Designing a minibinder against the chaperone NapD

A phenylalanine near the amino terminus of NapD, a chaperone from Deferribacterales, lay on a face of β-strands bordered by helices. This face was the binding site for a helical minibinder of 84 residues. All structures and outcomes described here were computed, with each design judged at its predicted interface, and none was measured.

Target sequence: MIFTGSIINFEDGKKEAALEVLKTCPQIEVHTFSEDGRSAVVSIETEDSKELEAITDRLKKESSIKDIAHHYMYFGEETEKLLSESAQSPELGEFFKSARTKNGKAV

Starting binder sequence: SNLKKEMKEEGKKMATIVLKAEIDGKDLETVKDELKEQALKGAEVLKKMGGEDADILYNYAMSLINSDDVDDIIDVMVVMHAAQ

Here is the predicted structure of the unmutated complex.
């Protein structure tokens, strides 16, 4: 399971059309908009990276959507494993630094 | 089940605060207090979950929050995700 926090930029004047597209994606939740209304903050929940890539590619092809950028990505299975190992270690901070690298921001 | 859902929702609220500030061109320091308040809510859920693993995660989350460093406070999202 992958949890992604993302920004979707709408084509100019296409906010409502973009929102209709996003409603067709049960994996996507719209949380808020930029002050100028040109962008949305969304969360995307997928089973794996292939599903995330497929949704991303689909959205990039929509005429109402200018761009999508993923900012936070969390990999449930790998994070759970790292924490299970870290919970048995006195150097917890070192382990979370490693997990942060895997769950960090997209550049 | 309900606690895992609550954890997910609190994590989404933290990510939303960060990304909203970014798309509005605001410095993260301007939203640090809001992030800290939200991170404390996430830590409360960790405490409710209970058990040795959740208590370890709670203590670590509180150390991040108490650092008063916005980058550390944002890292509470990693701790919250790990508890799911």
């Amino acid at each position: 399971m992958i949890f992604t926090g993302s920004i979707i930029n709408f084509e100019d004047g296409k906010k409502e059309a973009a929102l209709e597209v996003l409603k067709t994606c049960p994996q996507i939740e719209v949380h808020t908009f930029s002050e100028d209304g040109r962008s949305a903050v969304v969360s995307i929940e997928t089973e794996d990276s292939k599903e995330l890539e497929a949704i991303t590619d689909r959205l990039k092809k929509e005429s109402s959507i200018k761009d999508i950028a993923h900012h936070y990505m969390y990999f449930g299975e790998e994070t759970e494993k790292l924490l299970s190992e870290s919970a048995q270690s006195p150097e917890l901070g070192e382990f979370f630094k490693s997990a942060r690298t895997k769950n960090g921001k997209a550049v | 089940s309900n606690l895992k859902k609550e954890m997910k929702e609190e994590g989404k609220k933290m990510a939303t605060i960060v990304l909203k500030a970014e798309i509005d061109g605001k410095d993260l320091e301007t939203v640090k207090d809001e992030l800290k308040e939200q991170a404390l809510k996430g830590a409360e859920v960790l405490k409710k979950m209970g058990g040795e693993d959740a208590d370890i995660l709670y203590n670590y989350a509180m150390s991040l929050i108490n650092s008063d460093d916005v980058d550390d406070i944002i890292d509470v999202m990693v701790v919250m995700h790990a508890a799911q």

That phenylalanine, target Phe3, met the binder's first and fourth helices. The first helix ran across the target's strands, while the third and fourth reached its helices around Leu83 and Phe96. Each variant carried one edit to the template, the best binder so far. An edit was kept only if it improved the prediction.

The edit p.Leu19Asn replaced a first-helix leucine that rested on target Gly5, Ser6, Val41, His71 and Tyr72. Against the target, the variant was predicted to perform far worse than the template. It could not be placed reliably on NapD, so its contacts were unknown. A shorter, polar amide probably could not replace a hydrophobic anchor in the middle of the strand face.

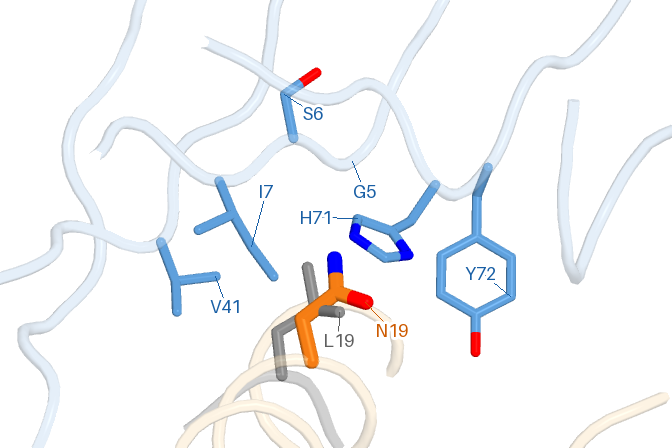
The p.Leu19Asn site with target Gly5, Ser6, Ile7, Val41, His71 and Tyr72, showing the old side chain in gray, the new one in orange and target residues in blue. Here and below, any dashes link polar atoms that lie close in one sampled model; the discussion ignores those that don't recur across predictions.

In p.Asp27Ser, the edit fell on a loop aspartate with no lasting target contact. It left predicted affinity about as it was. Serine also stayed clear of NapD, although binder Ile23 picked up target Ser39. The charge at this position seemed to matter little.

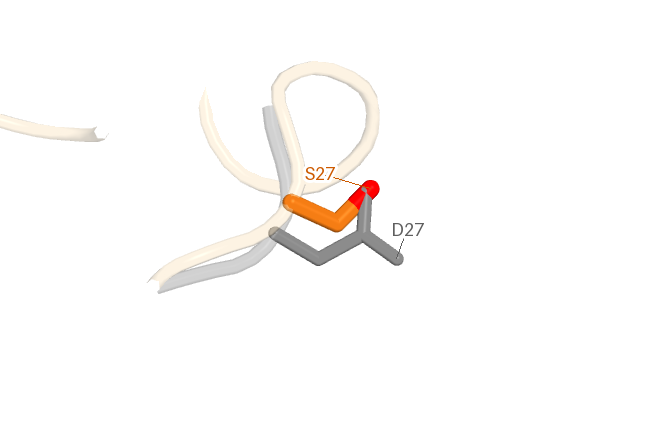
The p.Asp27Ser site, with no target residue near enough to draw.

In the fourth helix, p.His81Leu replaced a histidine that touched target Phe3, Tyr74, Gly76 and Thr79 and hydrogen-bonded to the Gly76 backbone. The effect on modelled binding was essentially nil. Leucine retained only Phe3 and Tyr74, while binder Lys12 gained a salt bridge to target Glu45. These nonpolar and ionic contacts may have offset the lost hydrogen bond.

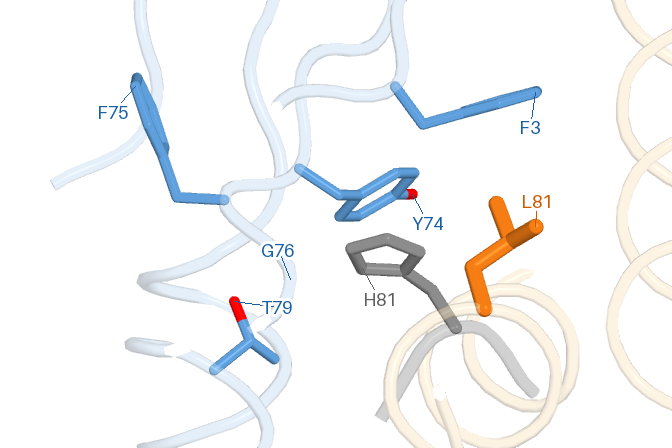
The p.His81Leu site with target Phe3, Tyr74, Phe75, Gly76 and Thr79.

The edit p.Lys12Ser shortened a first-helix lysine that formed a salt bridge with target Glu29 and lay against His31. This variant was predicted to perform far worse than the template, and no dependable binding position emerged. Serine presumably lacked both the charge to pair with the glutamate and the length to cover the histidine.

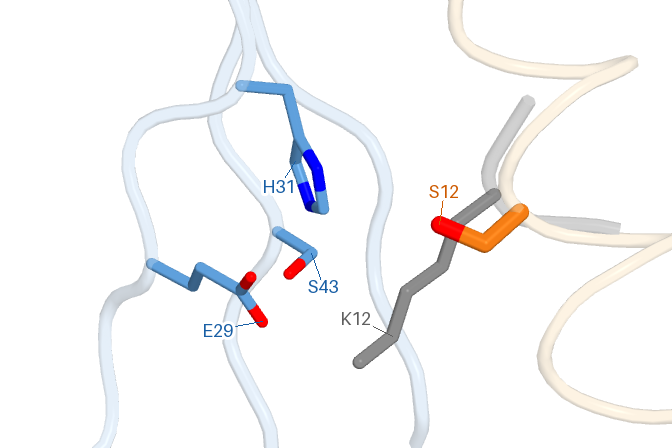
The p.Lys12Ser site with target Glu29, His31 and Ser43.

In the third helix, p.Tyr60Phe removed the hydroxyl from a ring that lay against target Leu92, Gly93 and Phe96. Predicted affinity was about unchanged. Phenylalanine kept Leu92 and Phe96 but not Gly93, and binder Leu57 lost touch with Phe96. The hydroxyl appeared dispensable.

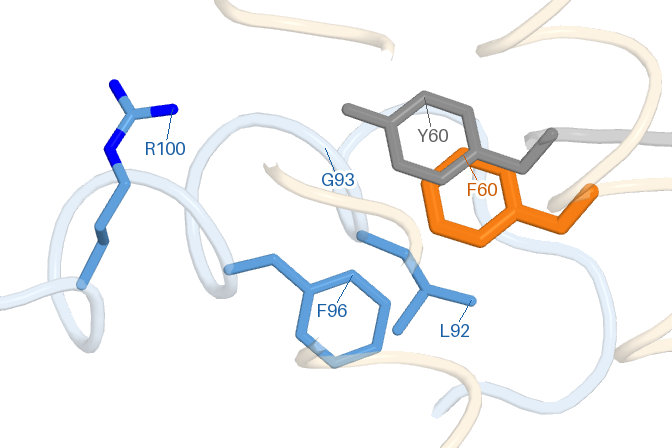
The p.Tyr60Phe site with target Leu92, Gly93, Phe96 and Arg100.

The edit p.Val79Ile enlarged a fourth-helix valine that touched target Phe96. It did essentially nothing to computed binding. Isoleucine met the same ring, suggesting that the extra carbon fitted but found nothing new to cover.

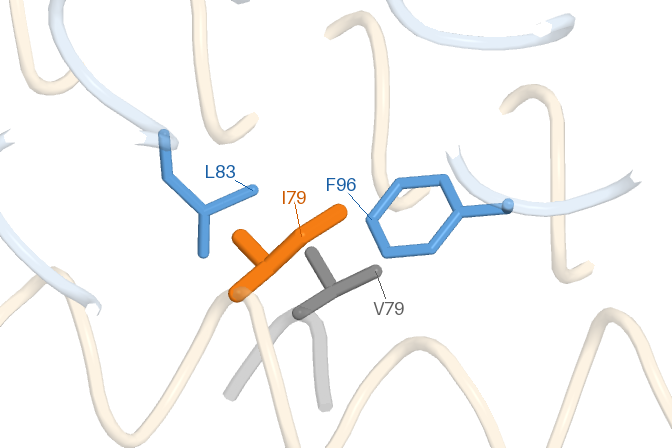
The p.Val79Ile site with target Leu83 and Phe96.

The edit p.Gly11Leu added a side chain at a first-helix position with no stable target contact. The variant was predicted to outperform the template and replaced it. Leucine settled against target Phe3, and binder Lys8, Ala15 and Leu19 gained packing against target Glu45, Phe3 and Ile7, respectively. Binder Leu57 and Val79 lost target Phe96. Covering the Phe3 ring probably drove the gain, perhaps helped by leucine's greater tendency to form helices.

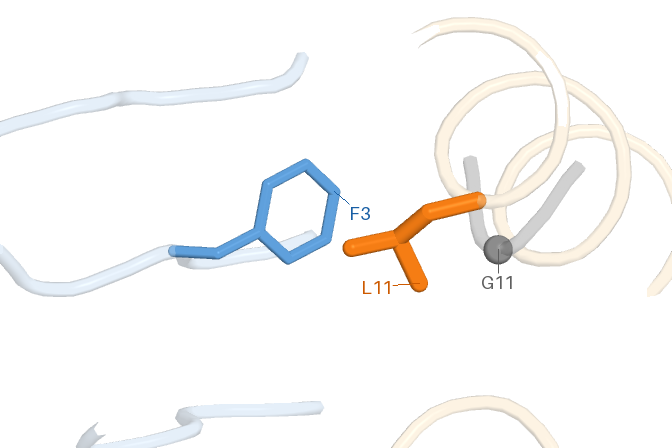
The p.Gly11Leu site with target Phe3.

In the fourth helix, p.Ile74Val trimmed an isoleucine that rested on target Tyr72. The edit weakened predicted affinity. Valine still touched Tyr72, so the contacts alone did not explain the loss, though a smaller side chain may have fitted less snugly.

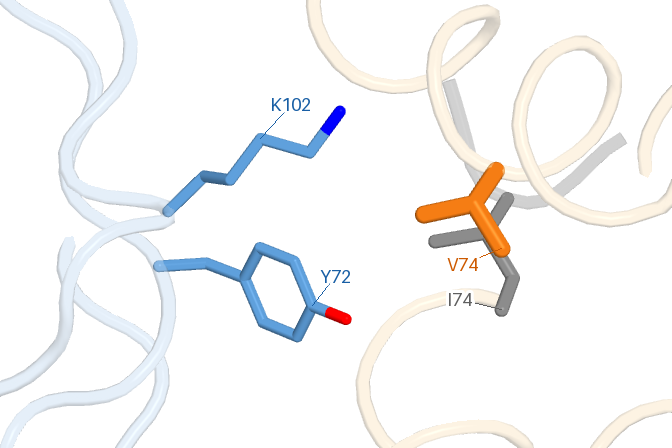
The p.Ile74Val site with target Tyr72 and Lys102.

The edit p.Leu11Arg exchanged the newly installed leucine, which lay on target Phe3, for arginine. Modelled binding fell sharply relative to the template. Arginine only grazed Phe3 and Tyr74, and binder His81 lost hydrogen bonds to the target backbone at Tyr74 and Gly76. Together with glycine and leucine, this suggested that the position rewarded nonpolar packing rather than size alone.

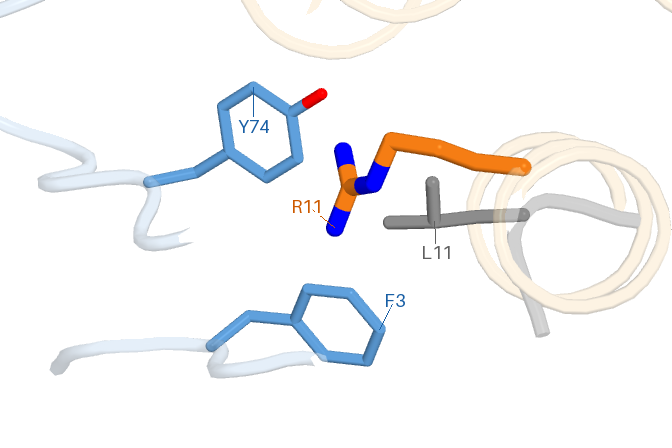
The p.Leu11Arg site with target Phe3 and Tyr74.

One helical turn along, p.Ala15Met lengthened an alanine that touched target Phe3. The variant was predicted to perform better and became the template, carrying Leu11 with it. Methionine reached target Gly5, His31 and Ser43 as well as Phe3. Elsewhere, binder His81 gained target Thr79, while binder Leu19 and Ile23 lost target Ile7 and Val41, respectively. The flexible, nonpolar chain probably filled space left open above the tiny Gly5.

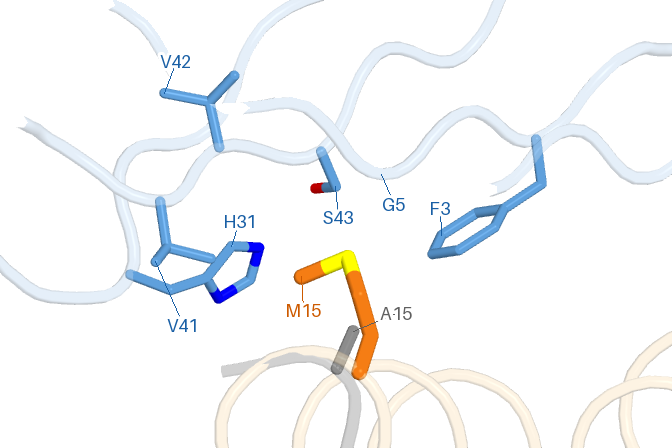
The p.Ala15Met site with target Phe3, Gly5, His31, Val41, Val42 and Ser43.

The edit p.Tyr60Glu put an acid in place of the third-helix tyrosine, which in this template touched target Phe96. Predicted affinity stayed roughly level. Glutamate also reached Phe96, while binder Val78 gained target Arg100 and binder His81 lost target Thr79. Since tyrosine, phenylalanine and glutamate all served, the position apparently needed no ring.

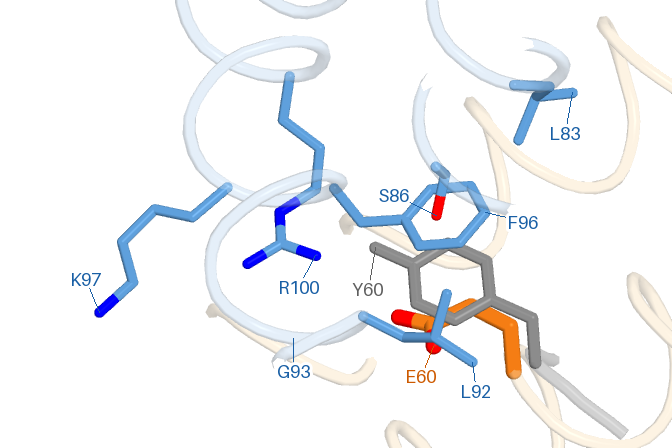
The p.Tyr60Glu site with target Leu83, Ser86, Leu92, Gly93, Phe96, Lys97 and Arg100.

Near the end of the fourth helix, p.Ala82Glu replaced an alanine lying against target Thr79 and Leu83. It made essentially no difference to computed binding. Glutamate kept only Thr79, which binder His81 no longer touched. At this edge of the interface, the charge could probably remain in water.

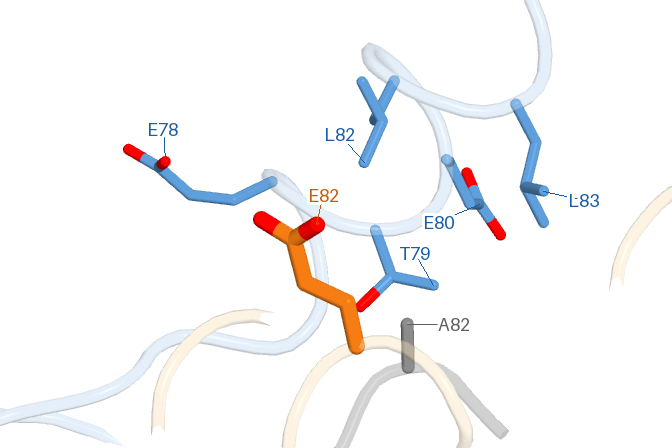
The p.Ala82Glu site with target Glu78, Thr79, Glu80, Leu82 and Leu83.

The edit p.Thr16His replaced a first-helix threonine seated on target His31 and Thr32. The variant was predicted to perform far worse than the template. Histidine kept both partners, but binder Lys12 lost its salt bridge to target Glu45, and binder His81 lost target Thr79. New contacts from binder Glu22 to target Tyr72 and binder Ile23 to target Val41 did not compensate. The bulkier ring may have shifted the helix, although the contacts did not fully account for so large a loss.

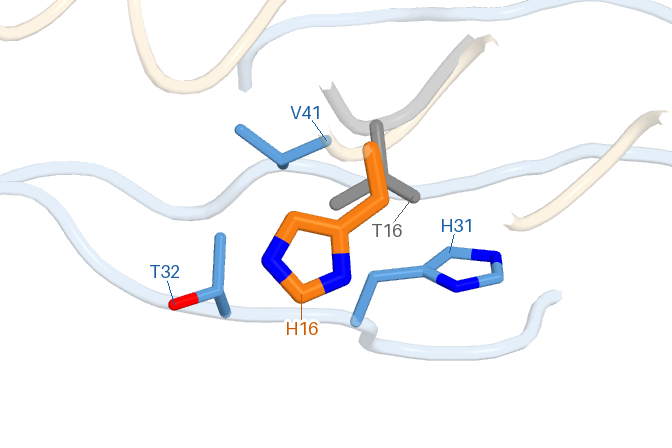
The p.Thr16His site with target His31, Thr32 and Val41.

The edit p.Glu22Gln neutralized a first-helix glutamate that touched and hydrogen-bonded to target His71. Expected affinity remained much the same. Glutamine merely brushed His71, and binder Asp75 stopped packing against target Arg100. The hydrogen bond probably contributed little, as is common where water competes for the same groups.

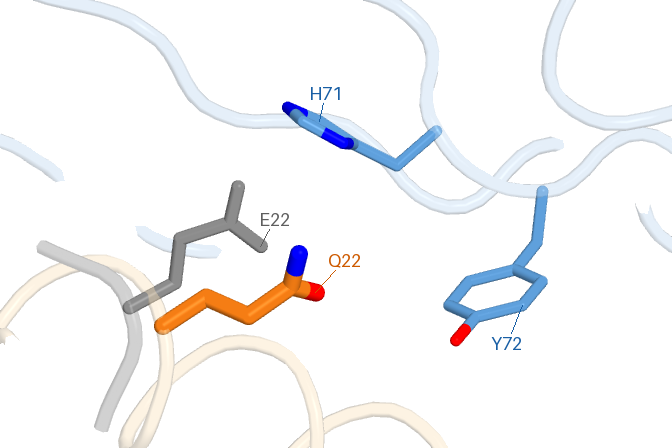
The p.Glu22Gln site with target His71 and Tyr72.

In p.Met15Asp, aspartate replaced the methionine spanning target Phe3, Gly5, His31 and Ser43. Modelled binding was greatly reduced. Aspartate scarcely reached target Gly5 and Tyr72. Binder Ile74 and Met77 lost Tyr72, and binder Lys12 lost its salt bridge to target Glu45, despite small additions from binder Ile23 and Val78. Because the shorter alanine had been tolerated, burying an unpaired charge was probably a cost beyond the lost packing.

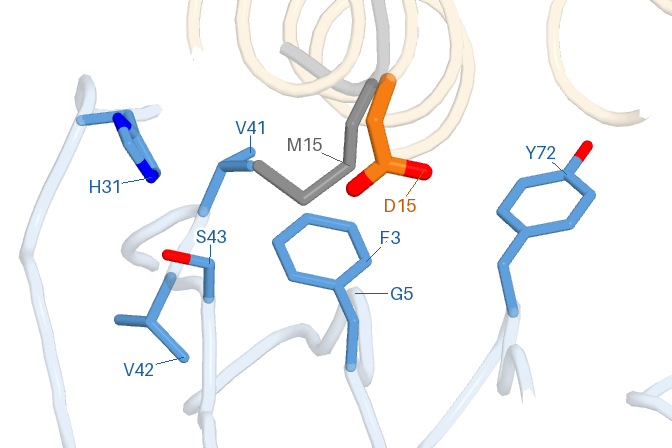
The p.Met15Asp site with target Phe3, Gly5, His31, Val41, Val42, Ser43 and Tyr72.

The edit p.Val18Thr introduced a hydroxyl into a first-helix side chain resting on target Tyr72. The variant was predicted to perform on par with the template. Threonine preserved the packing and added a hydrogen bond to Tyr72, with minor rearrangements around target Ile7, Ser39 and Thr79. The new bond may only have repaid the cost of stripping water from the hydroxyl.

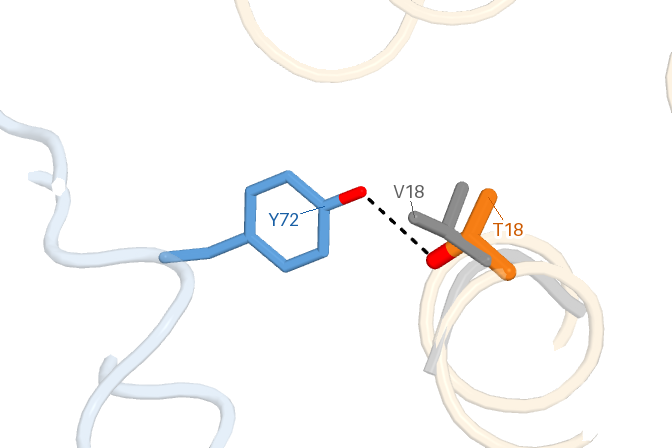
The p.Val18Thr site with target Tyr72.

In the fourth helix, p.Val78Ala shortened a valine that touched target Tyr74. The edit improved predicted affinity and was kept. Alanine contacted both Tyr74 and Phe96, while binder Ile23 regained target Val41 and binder His81 lost target Thr79. Removing the branched side chain may have let the helix sit closer to these rings, and alanine also suits helices better than valine does.

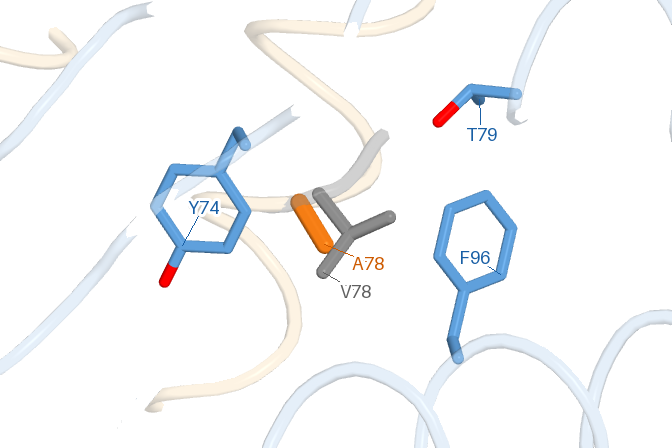
The p.Val78Ala site with target Tyr74, Thr79 and Phe96.

The best design therefore combined p.Gly11Leu, p.Ala15Met and p.Val78Ala. It was predicted to bind far better than the starting design, with a confidently modelled interface.

Final binder sequence: SNLKKEMKEELKKMMTIVLKAEIDGKDLETVKDELKEQALKGAEVLKKMGGEDADILYNYAMSLINSDDVDDIIDVMAVMHAAQ

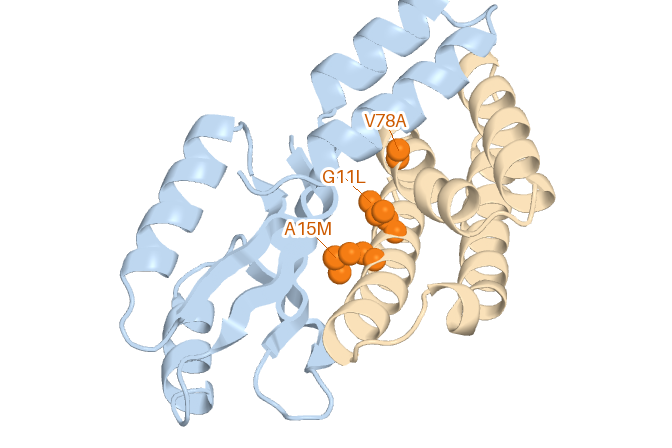
The final complex, with the target in pale blue, the binder in pale orange and the side chains that differ from the start as orange spheres.

Overall, the predictions favored a nonpolar stripe along the binder's first helix: Leu11 on target Phe3, Met15 over target Gly5 and its neighbors, and Leu19 between target Val41 and Tyr72. Beside this stripe, they favored the long, positive Lys12 near target Glu29 and Glu45, and the compact Thr16 against target His31 and Thr32. In the fourth helix, they preferred isoleucine to valine at position 74, against target Tyr72, and the small Ala78 next to target Tyr74 and Phe96. Binder positions 18, 22, 27, 60, 79, 81 and 82 tolerated the substitutions tried. The changes to avoid, by these predictions, were charged or polar residues in the stripe, a short neutral residue at position 12 and a bulky ring at position 16.